Scientist: What is the target, and how does the starting antibody Fv sit on it?

The target, spore coat protein: MQSTNMQPLSGKELEYIVDSISNEELLLKQCAATAASIQHPAIQQACLQLARTHEHHLNLLSNALQQHQQLAPMQPQQ

The starting design: VH: EVQLVESGGGLVQPGGSLRLSCAASGYTFSDYAMNWVRQAPGKGLEWVGWIYADWGLKTYAADFKRRFTFSLDTSKSTAYLQMNSLRAEDTAVYYCAKQRERYEIFSIVLDVWGQGTLVTVSS VL: DIQLTQSPSSLSASVGDRVTITCSASQDIEGYLNWYQQKPGKAPKVLIYFADNLASGVPSRFSGSGSGTDFTLTISSLQPEDFATYYCQQTFSLDATFGQGTKVEIK

Predicted complex (target, then binder):
Amino acid sequence: MQSTNMQPLSGKELEYIVDSISNEELLLKQCAATAASIQHPAIQQACLQLARTHEHHLNLLSNALQQHQQLAPMQPQQ
Amino acid sequence: EVQLVESGGGLVQPGGSLRLSCAASGYTFSDYAMNWVRQAPGKGLEWVGWIYADWGLKTYAADFKRRFTFSLDTSKSTAYLQMNSLRAEDTAVYYCAKQRERYEIFSIVLDVWGQGTLVTVSS
Amino acid sequence: DIQLTQSPSSLSASVGDRVTITCSASQDIEGYLNWYQQKPGKAPKVLIYFADNLASGVPSRFSGSGSGTDFTLTISSLQPEDFATYYCQQTFSLDATFGQGTKVEIK
């Protein structure tokens, strides 16, 4: 199997990416607020690690959008 | 270029209060957390905490939670450190420092620092 | 809370020497460790982040390694401009604490 060329995102793929970013930001915010308020160290650390997972997802999704932006100018300009 | 400039340091008596400012330029201020770090003369670095504008989120090192308060004015791209009930051991150079990436809020990497402002607490 | 202990507290070395500084954490911090350089009268500067990633503009003679509890900063060939104090910082917990520092003096 080839992990080949980055194709431009379809309209449906773009909507999914944007929706996923919105969901991940909400989850990151909730985890952050919970981690900052929890006084139990083990639970605080678990919330912190969960927040970091959402940070990672946001970086991946943002990279996907950025790659779409780079590919979109393939259309001729008038 | 990204720049941070601290101000507001000076001489203050024990029990007094002081507000430090950190003016930021060269980046979208609200996208990144701002940290405060202090260094007593001849001593090591001590992390004070951070504040993130977009969600009003802030975290303080345990020793500072009761006496120090972070705030922001995003229209001026400025972070503030309000210090109350100051003690001699609070004498230090206070730095502000920007986190490297906007989505690495808890994965702290301090890539741009101000020059620092000296706070002296002396009776 | 997580305690970081740097070793040695200070050292003297000659230009061209390989210098190794260690940072030991009181508990497993995975790879959440940064290294900073501070020259006298200046603000700190990040050298290494997440244990082994070289920060932008930092010379390749600097490298970081380790995970878990034991971490190392290495200067492969010490230069005169490397006279400074070096700090590790853990970011595993909500309190992002620093080590006590290691002062490097050039003979």

Colleague: All structures and binding outcomes here are predictions, with no measured affinities behind them. Numbering is sequential along each chain; H: and L: mark heavy and light residues, and target residues have no prefix.

The site is helical. In CDR-H2, H:Trp55 lies against Leu28 and Lys29. In CDR-H3, H:Tyr103 hydrogen-bonds to Glu25 and touches Leu58, while H:Phe106 covers Ala32, Leu48 and Ala51. Backbone hydrogen bonds link H:Ile105 to Glu55, and H:Phe106 to Glu55 and Arg52. CDR-L1's L:Tyr32 rests on Arg52, which also bonds to the CDR-L3 backbone at L:Thr91 and L:Phe92. L:Leu94 meets Gln44 and Leu48.

Scientist: With this as the parent, what does H:p.Trp55Phe/H:p.Glu104Leu/H:p.Ser107Asp do?

Colleague: It is predicted to impair binding severely, and no reliable pose emerges. H:Ser107 hydrogen-bonds to Glu55 in the parent, so aspartate there may bring two negative charges together.

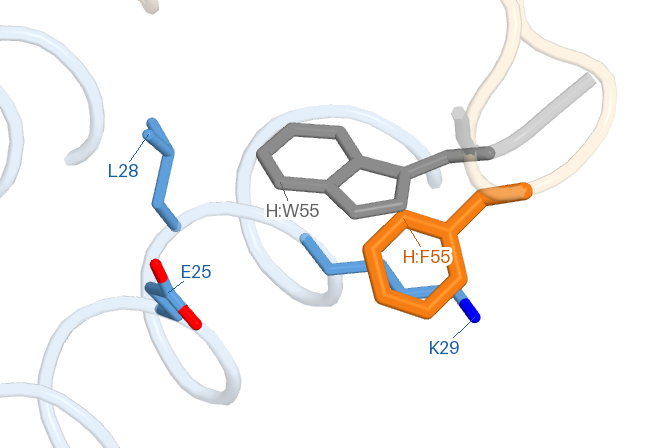
H:p.Trp55Phe on the parent's pose near Glu25, Leu28 and Lys29, with the old side chain gray, the new orange and target residues blue. Here and below, any dashes link polar atoms that lie close in one sampled model; the description keeps to bonds found in a majority of the models.

Scientist: And H:p.Trp55Leu/H:p.Lys58Thr/H:p.Ile105Leu?

Colleague: This is predicted to improve binding and becomes the parent. H:Leu55 keeps tryptophan's contacts, adds Glu25 and gains a backbone bond to Lys29, suggesting that a smaller hydrophobe fits well. H:Leu105 retains the Glu55 bond, and H:Thr58, like the lysine, makes no lasting contact. Elsewhere, H:Ser107 loses its Glu55 bond and H:Asp54 sits near the like-charged Glu25.

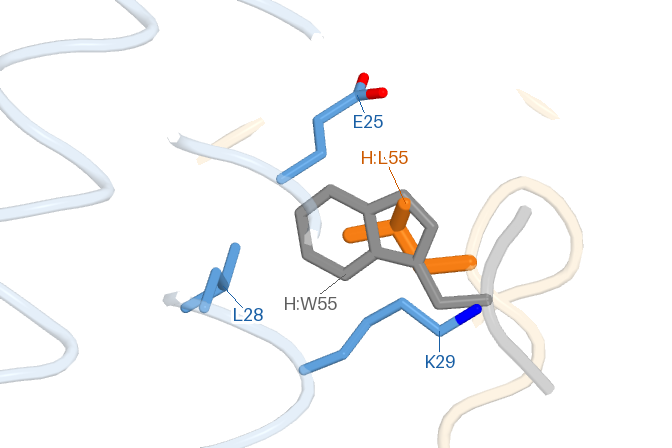
H:p.Trp55Leu beside Glu25, Leu28 and Lys29, with the old binder overlaid on the new pose.

Scientist: What about H:p.Tyr103Phe/H:p.Phe106Leu/L:p.Phe92Ile?

Colleague: It is expected to hurt badly, leaving the placement uncertain. H:Phe103 lacks a hydroxyl to offer Glu25, and the other edits remove rings from the hydrophobic patch around Leu48 and from beside Gln45. Any could matter.

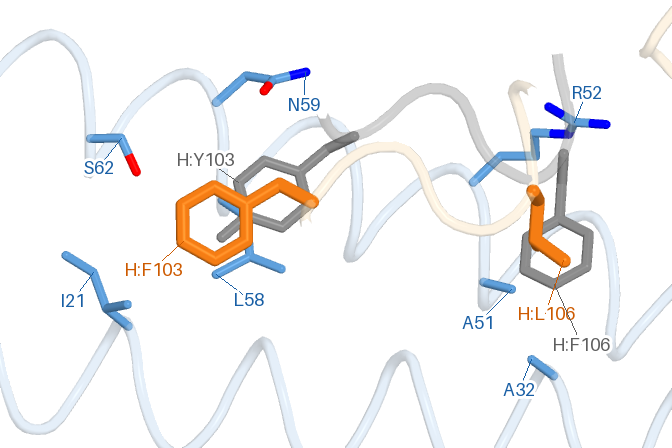
H:p.Phe106Leu/H:p.Tyr103Phe with Ala32, Ala51, Arg52 and Leu58.

Scientist: How does H:p.Tyr103Asp/H:p.Glu104Gly/L:p.Ser93Asn fare?

Colleague: It ranks far lower. H:Asp103 trades tyrosine's hydrogen bond and packing for likely repulsion from Glu25, and H:Leu55 leaves Glu25 and Leu28. H:Gly104 still only grazes Glu55. New bonds from L:Asn93 to Arg52 and H:Asp54 to Lys29 apparently cannot compensate.

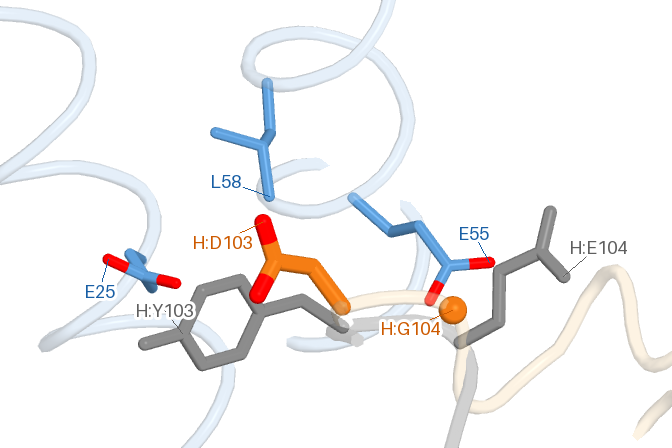
H:p.Tyr103Asp/H:p.Glu104Gly near Glu25, Glu55 and Leu58, with the old binder overlaid on the new pose.

Scientist: What happens with L:p.Tyr32Leu/L:p.Phe92Tyr/L:p.Ala96Val?

Colleague: It is predicted to be beneficial and is carried forward, though the contacts don't show why. L:Leu32 still rests on Arg52, L:Tyr92 keeps the backbone bonds to Gln45 and Arg52, and L:Val96 stays off the target.

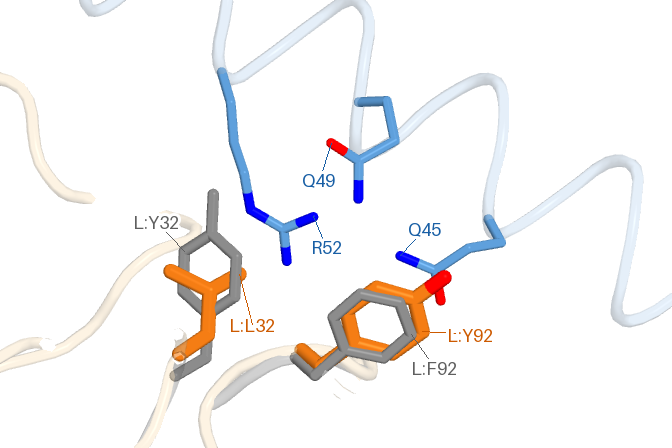
L:p.Phe92Tyr/L:p.Tyr32Leu beside Gln45, Gln49 and Arg52.

Scientist: And L:p.Leu32Tyr/L:p.Thr91Asp/L:p.Asp95Pro?

Colleague: This is predicted to be highly damaging, with no dependable docking. L:Asp95 makes no steady contact, but proline there might distort the loop that presents L:Thr91's backbone to Arg52.

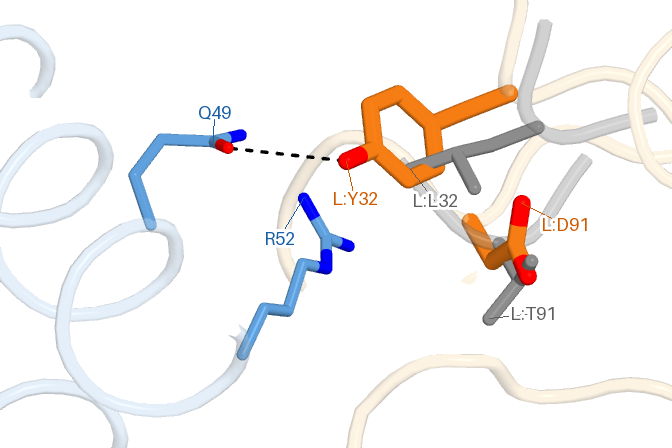
L:p.Leu32Tyr/L:p.Thr91Asp near Gln49 and Arg52.

Scientist: What of H:p.Thr58Leu/L:p.Leu32Tyr/L:p.Tyr92Phe?

Colleague: It ranks much lower. The restored light-chain aromatics keep the same contacts, and H:Leu58 stays clear of the target. H:Leu55 loses Glu25 and H:Tyr103 loses Asn59, but how the edits cause that is unclear.

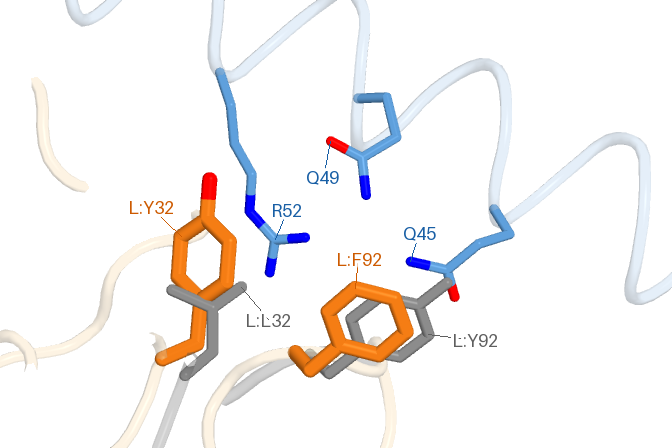
L:p.Tyr92Phe/L:p.Leu32Tyr alongside Gln45, Gln49 and Arg52.

Scientist: How about H:p.Leu55Gln/H:p.Phe106Met/L:p.Tyr92Glu?

Colleague: It is predicted to be strongly deleterious. Polar H:Gln55 merely brushes Lys29, H:Met106 keeps Ala32 and Leu48 but loses Leu28 and Ala51, and L:Glu92 hydrogen-bonds to Gln45 without the ring's packing. Reduced nonpolar contact is a plausible cause.

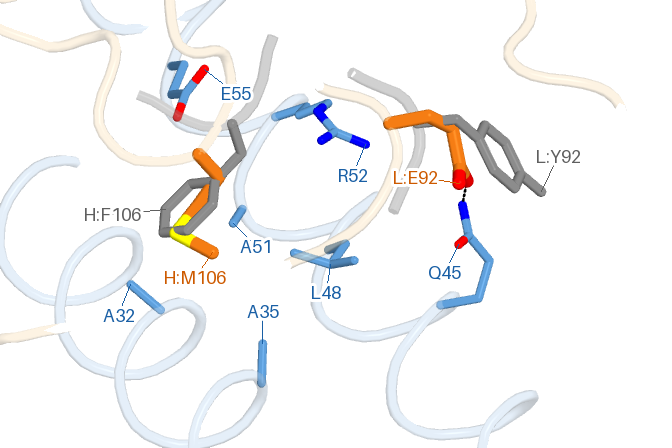
H:p.Phe106Met/L:p.Tyr92Glu with Ala32, Gln45, Leu48, Ala51 and Arg52.

Scientist: And H:p.Leu57Pro/H:p.Tyr103Lys/H:p.Leu105Ile?

Colleague: It is expected to hurt greatly, and the pose is unresolved. Proline may bend CDR-H2 where H:Leu57 meets Lys29. H:Lys103 could complement Glu25, but lacks the ring that lies along Glu55, Leu58 and Asn59.

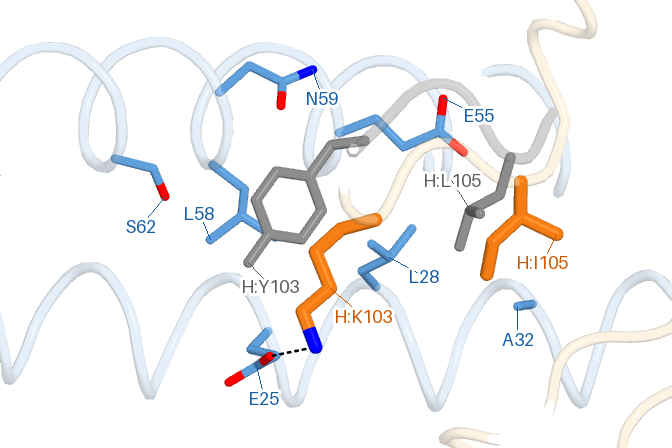
H:p.Tyr103Lys/H:p.Leu105Ile near Glu25, Leu28, Glu55 and Leu58.

Scientist: What does H:p.Asp54His/H:p.Arg100Lys/H:p.Glu104Gln/H:p.Phe106Tyr do?

Colleague: It is predicted to be advantageous, making it the parent. H:His54 replaces a like-charge encounter with a hydrogen bond to Glu25, and H:Gln104 removes an acid near Glu55; both may ease repulsion. H:Tyr106 keeps the backbone bonds and covers Ala32, Leu48 and Ala51, while H:Leu105 takes over Leu28. H:Arg102 replaces H:Tyr103 in bonding to Asn59. H:Lys100 has no steady contact.

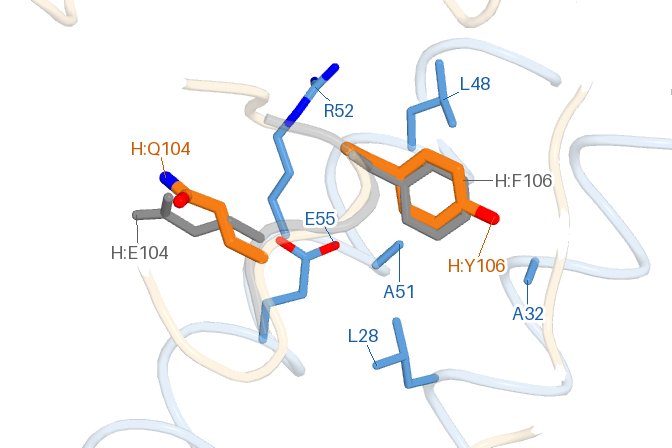
H:p.Phe106Tyr/H:p.Glu104Gln with Ala32, Leu48, Ala51, Arg52 and Glu55.

Scientist: What about H:p.Glu101Gly/H:p.Tyr103Lys/H:p.Tyr106Arg?

Colleague: It ranks far lower and finds no convincing pose. Both contacting rings give way to positive charges. Arginine probably suits the hydrophobic patch poorly, especially beside Arg52, and glycine may loosen the loop.

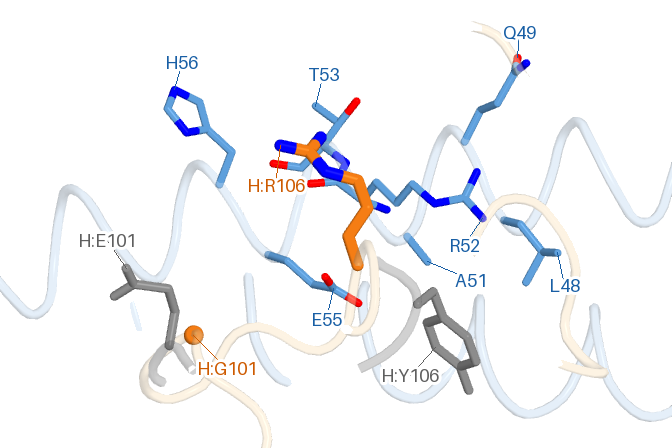
H:p.Tyr106Arg/H:p.Glu101Gly on the parent's pose near Leu48, Ala51, Arg52 and Glu55.

Scientist: And H:p.Glu101Lys/H:p.Arg102Tyr/H:p.Tyr106Asp/L:p.Glu30Arg?

Colleague: This is predicted to impair binding sharply, with no trustworthy placement. It removes the arginine that hydrogen-bonds to Ser62, Asn63 and Gln66, and would put an acid against the hydrophobic patch. The two replaced glutamates hardly reach the target.

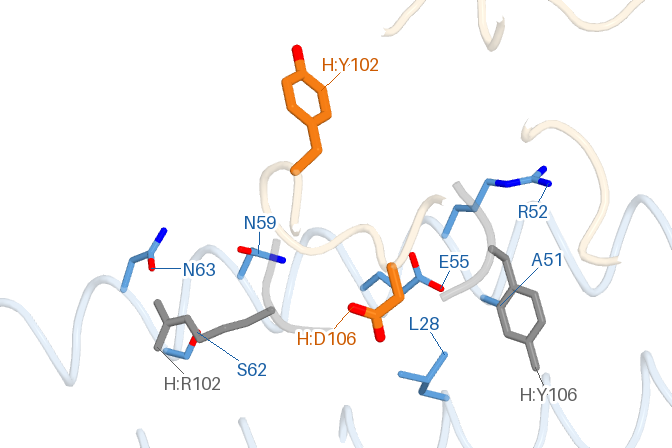
H:p.Tyr106Asp/H:p.Arg102Tyr on the parent's pose near Ala51, Glu55, Ser62 and Asn63.

Scientist: How does H:p.His54Lys/H:p.Gln104His/H:p.Tyr106Ile compare?

Colleague: It ranks lower, though less drastically. H:Lys54 forms a salt bridge with Glu25, and H:His104 bonds to Asn59 and Glu55's backbone. However, H:Ile106 loses Ala51 and the Arg52 bond, and CDR-H2 loses packing on Leu28 and Ala32, which may outweigh those polar gains.

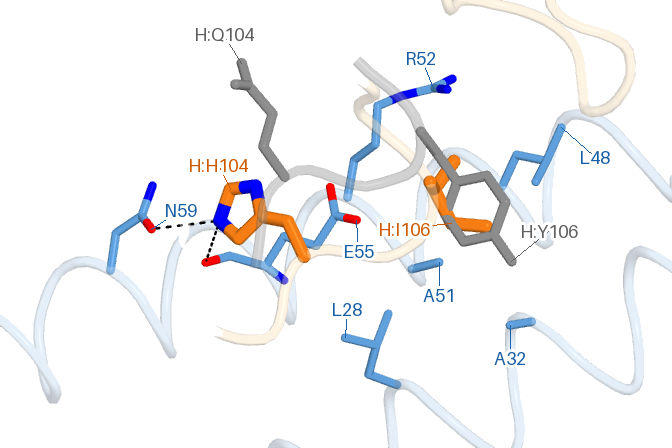
H:p.Tyr106Ile/H:p.Gln104His with Leu48, Ala51, Arg52, Glu55 and Asn59.

Scientist: What of H:p.Leu105His/H:p.Tyr106Asn/L:p.Leu32Phe/L:p.Tyr92His?

Colleague: It is predicted to be very damaging, and its position is indeterminate. Polar side chains would face Leu28, Ala32 and Leu48, probably a poor match, though the light-chain edits beside Arg52 may contribute.

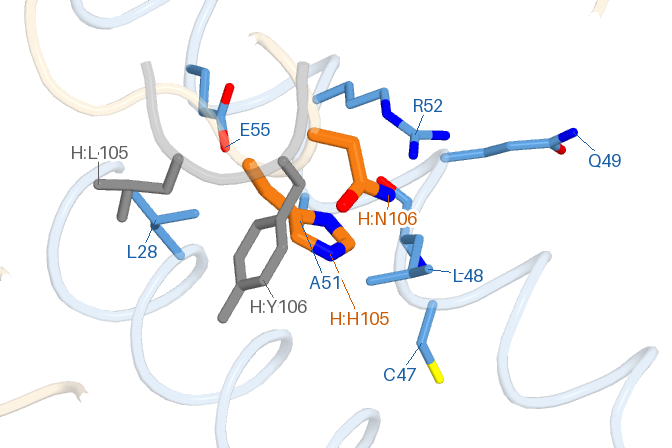
H:p.Tyr106Asn/H:p.Leu105His on the parent's pose near Leu28, Leu48, Ala51 and Glu55.

Scientist: And H:p.Glu101Asn/H:p.Tyr103Asn/L:p.Tyr92Asp/L:p.Ser93Thr?

Colleague: It is expected to hurt considerably. Short H:Asn103 loses Glu25 and only skims Leu58. L:Asp92 gains a salt bridge to Arg52 but gives up packing on Gln45, and L:Leu32 leaves Arg52. The other edited positions stay peripheral. Again, charge pairing seems not to replace packing.

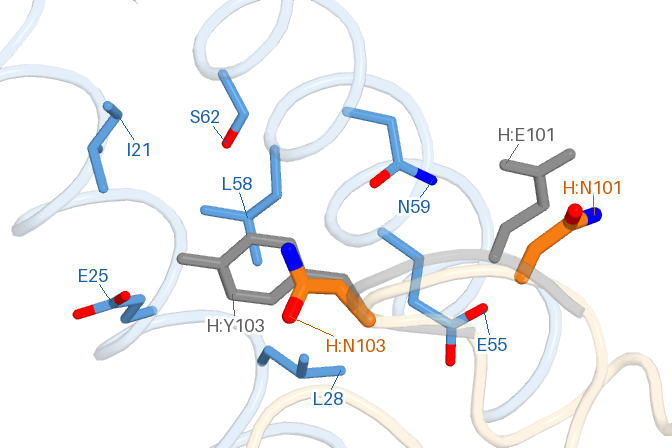
H:p.Tyr103Asn/H:p.Glu101Asn near Glu25, Glu55, Leu58 and Asn59.

Scientist: What happens with H:p.Leu55Val/H:p.Ser107Leu/L:p.Tyr92His?

Colleague: It ranks much lower, and the pose shifts. H:Val55 moves from Glu25, Leu28 and Lys29 to Ala32 and Ala36, and H:His54 loses Glu25. Bulkier H:Leu107 now presses on Glu55 and His56, perhaps displacing the antibody. L:His92 bonds to Arg52 but abandons Gln45.

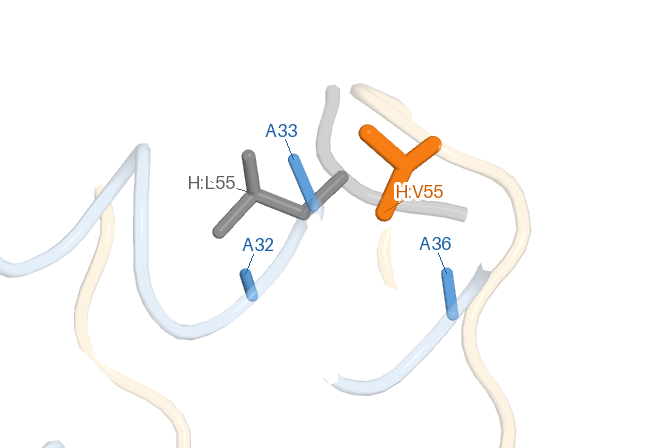
H:p.Leu55Val near Ala32, Ala33 and Ala36, with the old binder overlaid on the new pose.

Scientist: And H:p.Tyr106Phe/L:p.Leu32Tyr/L:p.Tyr92Phe/L:p.Val96Pro?

Colleague: It is predicted to be severely deleterious, with no credible pose. Three edits restore starting residues that contacted the target, so proline disturbing CDR-L3 is one suspect. Yet the same two light-chain reversions also fared badly earlier without it.

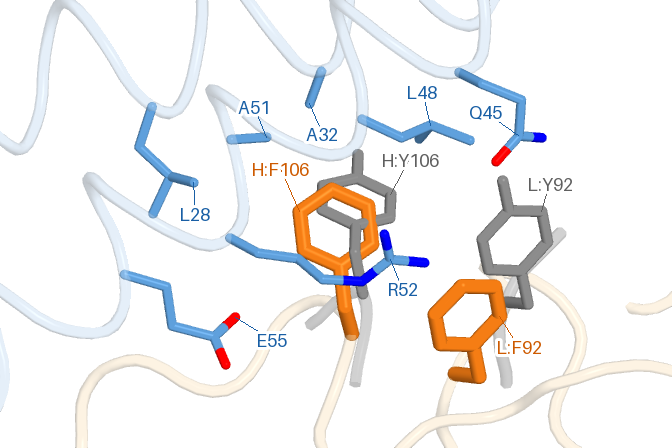
H:p.Tyr106Phe/L:p.Tyr92Phe with Ala32, Gln45, Leu48, Ala51 and Arg52.

Scientist: Which design is best overall?

Colleague: The one carrying H:p.Asp54His/H:p.Trp55Leu/H:p.Lys58Thr/H:p.Arg100Lys/H:p.Glu104Gln/H:p.Ile105Leu/H:p.Phe106Tyr/L:p.Tyr32Leu/L:p.Phe92Tyr/L:p.Ala96Val. It is predicted to bind far better than the start, with moderate confidence in its interface.

Its sequence: VH: EVQLVESGGGLVQPGGSLRLSCAASGYTFSDYAMNWVRQAPGKGLEWVGWIYAHLGLTTYAADFKRRFTFSLDTSKSTAYLQMNSLRAEDTAVYYCAKQKERYQLYSIVLDVWGQGTLVTVSS VL: DIQLTQSPSSLSASVGDRVTITCSASQDIEGLLNWYQQKPGKAPKVLIYFADNLASGVPSRFSGSGSGTDFTLTISSLQPEDFATYYCQQTYSLDVTFGQGTKVEIK

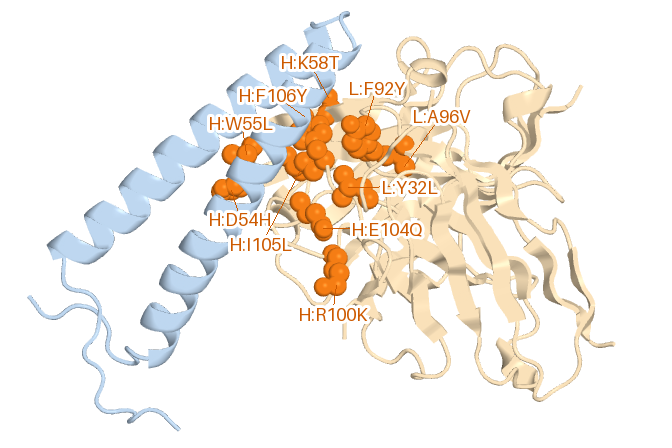
The final complex, with the target pale blue, the binder pale orange and side chains that differ from the start as orange spheres.

Scientist: So what does this target want from a binder?

Colleague: Edits always came in groups, so individual preferences are inferred. The predictions favor aromatic anchors: H:Tyr106 over Ala32, Leu48 and Ala51, and H:Tyr103 spanning Glu25 and Leu58. Leucines supply the surrounding packing, with H:Leu55 and H:Leu105 at Leu28, H:Leu57 at Ala32, L:Leu32 at Arg52 and L:Leu94 at Leu48.

They also favor a hydrogen-bond donor such as H:His54 facing Glu25, H:Arg102 reaching Ser62, Asn63 and Gln66, and L:Tyr92 against Gln45. Both CDR3 loops should keep the shapes that let their backbones bond to Arg52 and, for the heavy chain, Glu55.

They disfavor acids near Glu25 or Glu55, nonaromatic replacements for the anchors, prolines in the contacting loops, and salt bridges gained at the cost of packing.